# Shaping a minibinder for a bacterial glycosyltransferase

The target is a family 25 glycosyltransferase from Edwardsiella ictaluri.

Target sequence: MYLTKGEIGCSLSHLRIYQKIISEDLPYALILEDDAILHDDLSEVIHAIENVIDKEKSHAYLLYKTNCVYSNKEIKLSEKYSLYESNAPTYTHGYVVTNKTARLITEINTPVRLEADAWRNFYFEKNIRSYSLNIDLITSRDQSKENSTIEEERLSRSPRQISLRENIDRKNSFVKFYHKIFRRPFLKKIRQN

Starting binder: SRLRIRLRDGRLRVEATDPDRRALMVIDSNGEETFSAVLPGSEVEVALDRPVILFLLIPPKRR

The two are predicted to dock like this:
Amino acid sequence: MYLTKGEIGCSLSHLRIYQKIISEDLPYALILEDDAILHDDLSEVIHAIENVIDKEKSHAYLLYKTNCVYSNKEIKLSEKYSLYESNAPTYTHGYVVTNKTARLITEINTPVRLEADAWRNFYFEKNIRSYSLNIDLITSRDQSKENSTIEEERLSRSPRQISLRENIDRKNSFVKFYHKIFRRPFLKKIRQN
Amino acid sequence: SRLRIRLRDGRLRVEATDPDRRALMVIDSNGEETFSAVLPGSEVEVALDRPVILFLLIPPKRR
């Protein structure tokens, strides 16, 4: 296993939430980590999401901006707020997850083999589509500290740990090729900053 | 507004005023869980005095 103990613990905590969504047959849930900083518009945006969300779609809605999105894959929420399908988002500090996505990630990551924010892997393995918000609604108080810790752990990984992660990514190579040939030509990728 | 969520001074407050039942689950750094209903017209408040992962369940209207 290439994951650190912290990555395993984080994945397990999110999986417990997914298991609760499944066991209670809940259509979706808002998930917040303890260091989240909430914009005053959060309740407004959650209500707008509730009007468009479908528990049977394999979606996740990240309530913050991500680097690259598909400008032609928009879910409009209001005059001010829109969601755009994201290319390879990271983090899990504030997001809405559907019941379908909770079931699918549980299938992918039981036992834990991927980090909690492995959204690109979830896309390739189970067609889970992540959308990011055009405006930062939820930010993380400890994001720079977490980035420094993640970087230290990454730099300390052995060659064996690096090889294990590359092997996981290699298993997706057929699906990545299919995406490149049959889906990517219809996507308009832009940088969101 | 039917749902109000605020996080200030290390306290999470969740208020629901519509007929939908809401729930709050808190998972602390030891992996211990608490699960409580947020009844219509009530407020649930949780002190965040240690690292936790929080979620708010938003069940659909039954009909």

All structures and binding changes here are computed predictions, not laboratory observations.

## The binder's pairing strand

Q: Binder Leu54 pairs its backbone with target Leu32 and packs against it, while Leu57 touches target Leu26. Is L54Q/L57H likely to gain or lose affinity?

A: Likely to lose it. The model finds no reliable placement, perhaps because two greasy contacts turn polar at once.

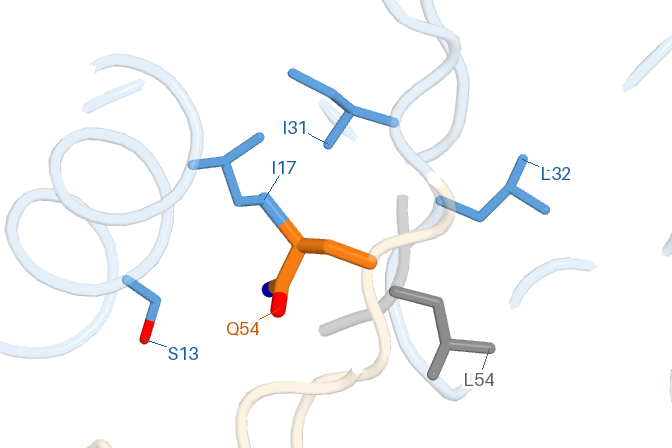
L54Q beside target Ile31 and Leu32, with the old side chain gray, the new one orange and target residues blue. The close-ups each come from a single predicted structure, whose polar contacts are dashed; some don't hold up in repeat predictions, and the text doesn't count them.

Q: Binder Phe55 rests on target Ile17, Lys20 and Ile31, and Leu56 pairs with target Leu30. Does F55Y/L56Y reduce predicted affinity?

A: Yes, it seems to, and the binding arrangement becomes uncertain. The added bulk and hydroxyls may fit poorly here.

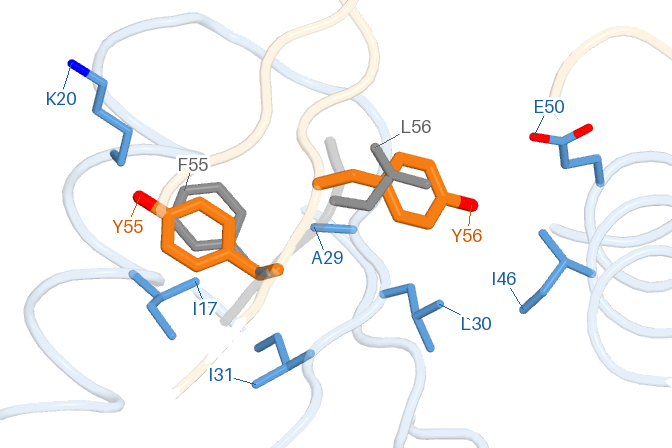
F55Y/L56Y near target Ile17, Lys20, Leu30 and Ile31.

Q: Binder Ala23 has no lasting contact, Met25 touches target Lys20, and Leu54 pairs with target Leu32. Would skipping A23Y/M25Y/L54K mean missing a predicted improvement?

A: No, modelled binding is about the same. The tyrosines reach target Leu26, Ile17 and Lys20, but Lys54 only grazes the target, so gains and losses may cancel.

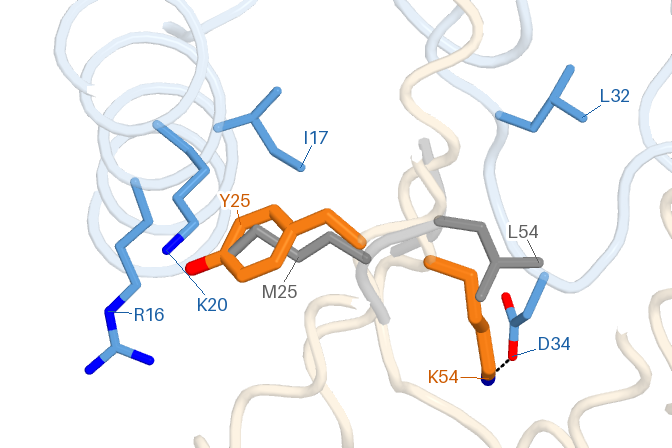
L54K and M25Y near target Ile17, Lys20 and Leu32.

Q: Binder Val52 pairs with target Asp34, Pro60 brushes target Pro27, and Ala23 is still free. How is A23L/V52K/P60Y likely to fare?

A: It likely gains affinity, and becomes the best design so far. Lys52 forms a salt bridge with target Glu33, while the other two barely engage. That charge match may help, but the strand also slides by one residue, so credit is uncertain.

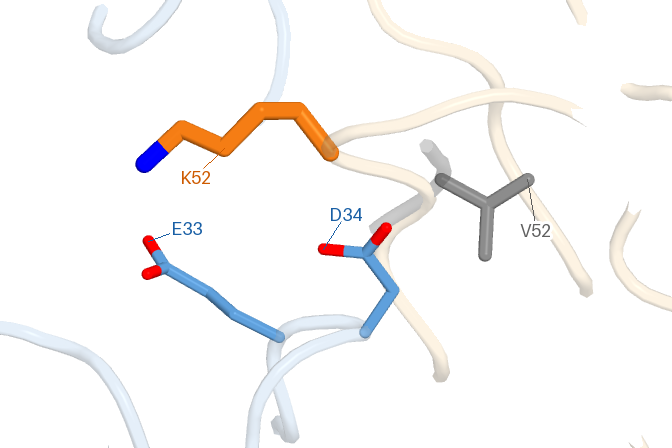
V52K beside target Glu33 and Asp34.

Q: Binder Phe55 now pairs with target Leu32, and Pro59 touches target Pro27 and Tyr28. Does F55K/P59W reduce predicted affinity?

A: Yes, it appears to. Lys55 lies along the target helix at Ser13, His14 and Ile17 and bridges to target Glu33, while Trp59 meets target Leu26. The salt bridge may not repay the cost of tucking away a charge.

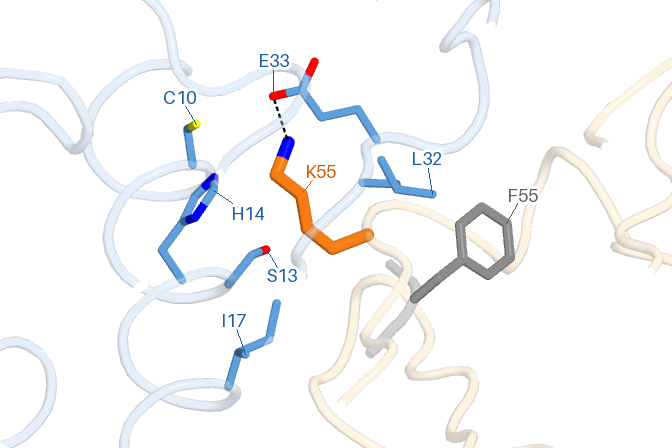
F55K near target His14, Ile17 and Glu33, with the old binder laid onto the new pose.

## The amino terminus and neighboring strands

Q: Binder Ser1 skims target Ser43, to which Leu3 makes a backbone hydrogen bond. Would dropping S1H/L3H forfeit a better predicted binder?

A: No, computed binding declines. His3 keeps the bond and His1 just reaches target His47, so the contacts leave the decline unexplained.

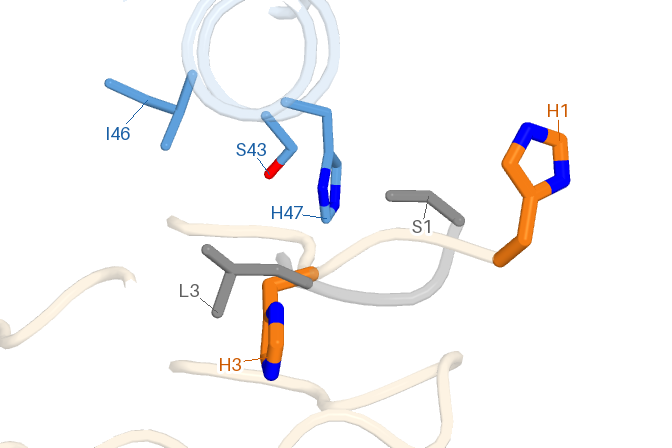
S1H/L3H near target Ser43 and His47.

Q: Binder Pro59 sits against target Pro27 and Tyr28. Is P59A likely to gain or lose affinity?

A: Likely to gain, and it is carried forward. Ala59 keeps the Tyr28 contact, and binder Ile27 picks up target Ile17. Proline lacks a backbone NH and distorts strands, so removing it plausibly lets this one settle.

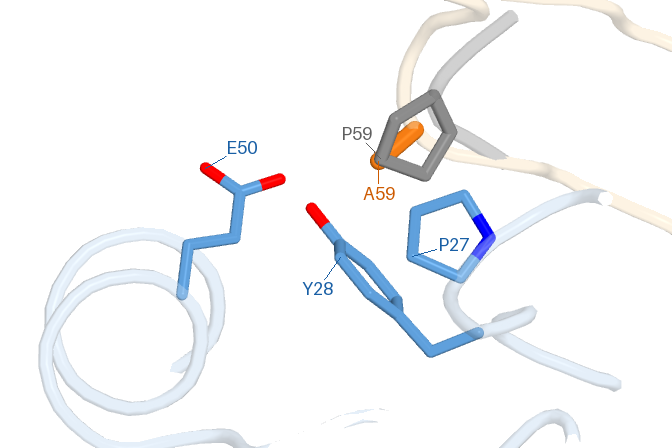
P59A near target Pro27 and Tyr28.

Q: Binder Arg22 forms a salt bridge with target Glu50, and Leu56 packs on target Ile17, Ala29 and Ile31. Does R22Y/L56I reduce predicted affinity?

A: No, it seems to increase, and both changes stay. Tyr22 hydrogen-bonds to Glu50 and leans on it. The strand apparently slides again, bringing Ile56 to target Leu32 and Phe55 to target Ser13 and His14. Isoleucine's preference for strands may contribute.

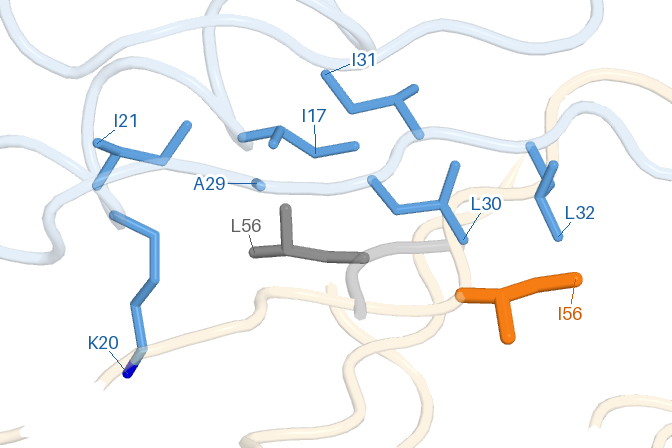
L56I near target Ile17, Ile31 and Leu32.

Q: Binder Leu3 and Asp28 make backbone hydrogen bonds to target Ser43 and Ser13, respectively. Would leaving out L3Q/D28L mean missing a predicted gain?

A: No, modelled binding falls sharply, with no dependable pose. These side chains may support the backbone shape that presents those bonds, though either change could be responsible.

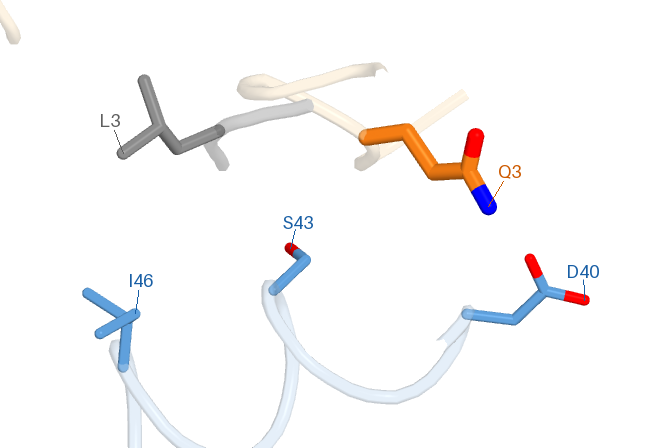
L3Q near target Ser43 and Ile46, with the variant laid onto the earlier design's pose.

## Between the target's helix and strand

Q: Binder Arg21 bridges to target Glu50, and Phe55 covers target Ser13, His14, Ile17 and Glu33. Which way is R21P/F55H likely to move affinity?

A: Likely down. Pro21 loses the salt bridge, and His55 retains only His14 and Ile17. Both the lost charge pair and the more polar ring could matter.

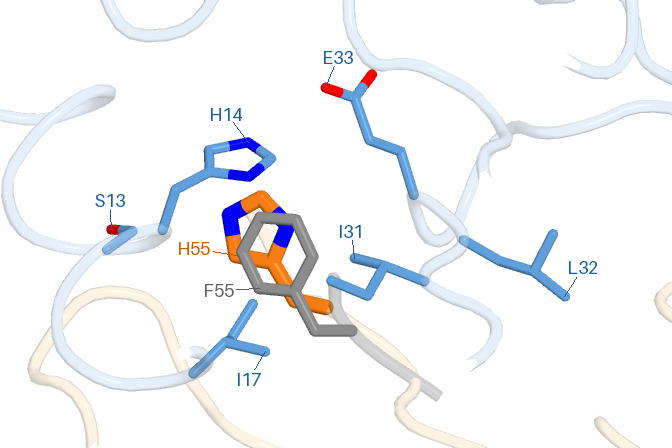
F55H near target Ser13, His14, Ile17 and Glu33.

Q: Binder Ile27 touches target Ser13, Arg16 and Ile17, and Leu54 rests on target Asp34. Does I27V/L54Y reduce predicted affinity?

A: No, it seems to rise, making this the best design so far. Val27 keeps the same neighbors, Tyr54 adds backbone hydrogen bonds with Asp34, and binder Glu33 bridges to target Arg16. Firmer strand pairing is a plausible reason.

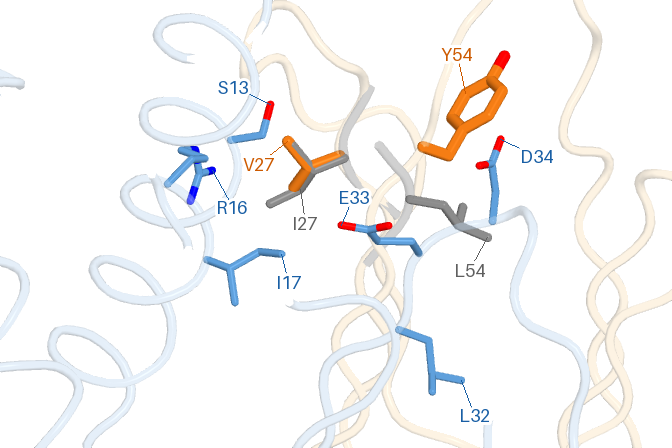
I27V/L54Y near target Arg16, Ile17 and Asp34.

Q: Binder Ile53 hardly reaches target Asp34. I'm tempted to skip I53S; would I miss a better predicted binder?

A: Yes, modelled binding improves, so it is kept. Ser53 is just as loosely engaged, and the contacts offer no explanation. A small polar residue may simply suit this loop.

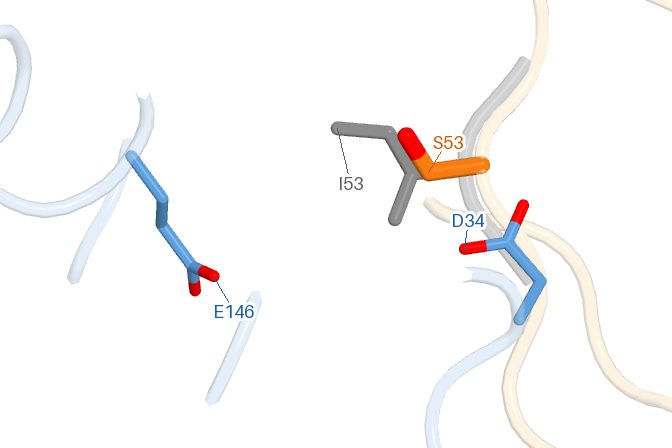
I53S near target Asp34 and Glu146.

Q: Binder Leu57 packs against target Ile17, Lys20, Ile21 and Ala29, and Arg62 lies near target Lys55. Is L57A/R62P likely to gain or lose affinity?

A: Likely to gain, and the pair is carried forward. Ala57 touches only Ile17, while Pro62 settles on target Pro27. Removing the repulsion between two positive charges may help, as may a smaller residue against the helix.

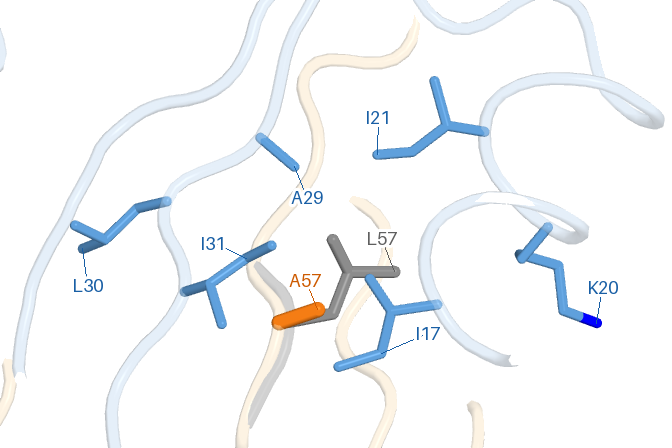
L57A near target Ile17, Lys20, Ile21 and Ala29.

Q: Binder Phe55 now contacts target Cys10, Ser13, His14 and Glu33, and Ala59 touches target Leu26 and Ala29. Does F55V/A59I reduce predicted affinity?

A: No, it seems steady, and the variant is not adopted. Val55 touches target Ser13, His14 and Ile17, and Ile59 adds target Lys20 and Ile21. That packing may offset the loss of a hydrogen bond and a salt bridge elsewhere.

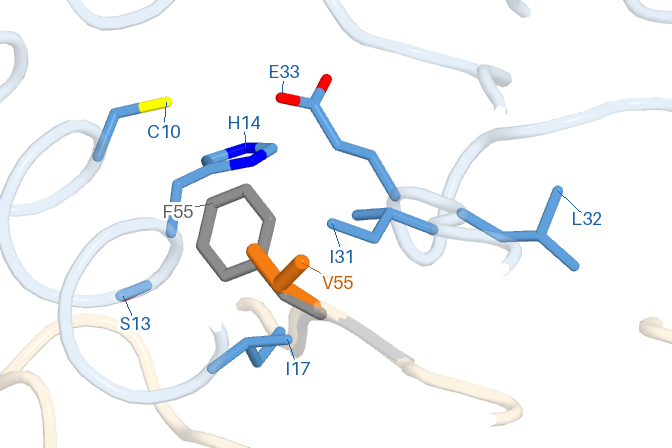
F55V near target Ser13, His14 and Ile17.

Q: With binder Phe55 still against that same patch, would passing over F55L mean missing a predicted improvement?

A: No, computed binding is about equal, so Phe55 remains. Leu55 covers target Ser13, His14, Ile17, Ile31 and Glu33, suggesting that a nonpolar side chain suffices without a ring.

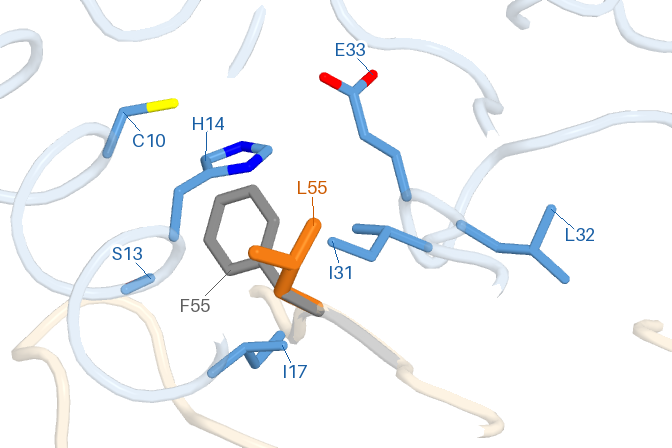
F55L near target Ser13, His14, Ile17 and Ile31.

## The flanking loops

Q: Binder Ser29 lightly touches target Gly9 and Ser13. Is S29L likely to gain or lose affinity?

A: Likely neither, and it is set aside. Leu29 packs on target Gly9 and Cys10, but this edge may be too exposed to reward it.

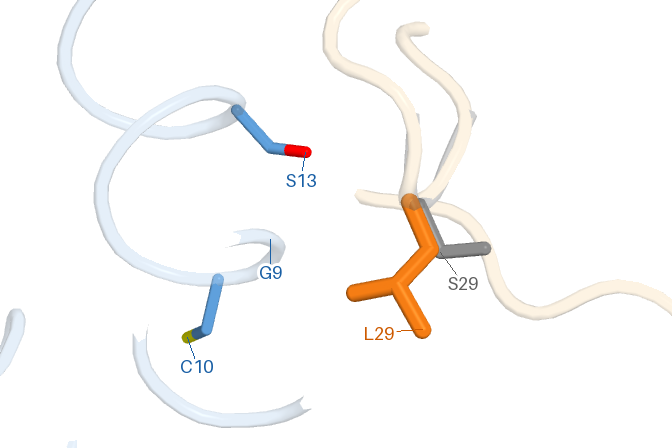
S29L near target Gly9, Cys10 and Ser13.

Q: Binder Ser53 only grazes target Asp34. Does S53K reduce predicted affinity?

A: No, it seems unchanged, and Ser53 stays. Lys53 bridges to target Glu33 and Glu146, but such pairs may gain little over contact with water.

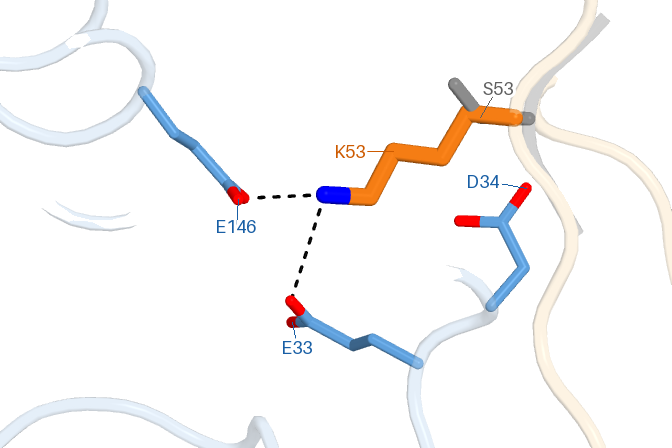
S53K near target Glu33 and Glu146.

## What this target wants

The best design overall is the one reached with L57A/R62P, predicted to bind far better than the start, with a confidently modelled interface.

Final binder: SRLRIRLRDGRLRVEATDPDRYLLMVVDSNGEETFSAVLPGSEVEVALDRPKSYFIAIAYKPR

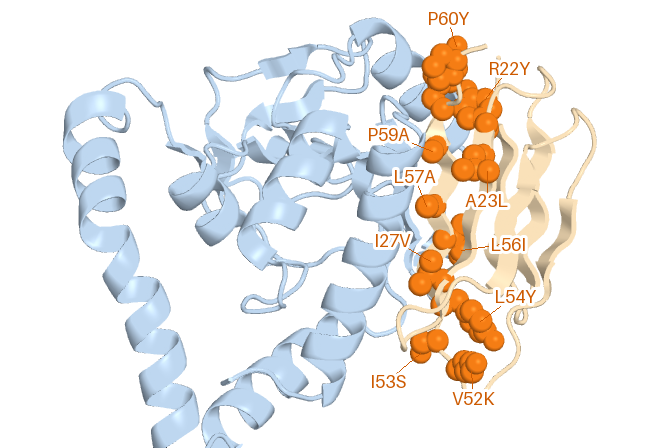
The final complex, with the target pale blue, the binder pale orange and side chains that differ from the start as orange spheres.

The predictions favor a binder strand that extends the target's sheet: Tyr54, Ile56, Ile58 and Tyr60 pair with target Asp34, Leu32, Leu30 and Tyr28. Between them, position 55 suits a nonpolar residue such as phenylalanine or leucine. Alanine serves at 57 and improves on proline at 59.

Against the target helix bearing Ser13, Arg16, Ile17 and Lys20, the favored design places nonpolar Leu23, Met25 and Val27, with binder Glu33 meeting the two positive charges. Binder Tyr22 hydrogen-bonds to target Glu50, and the amino terminus holds target Ser43 and His47.

The predictions argue against polar or charged residues at binder position 55, replacing Leu3 with a polar residue, and a positive charge at 62, though each lesson comes from combined changes. Extra contacts from the loops at 29 and 53 bring no clear predicted gain.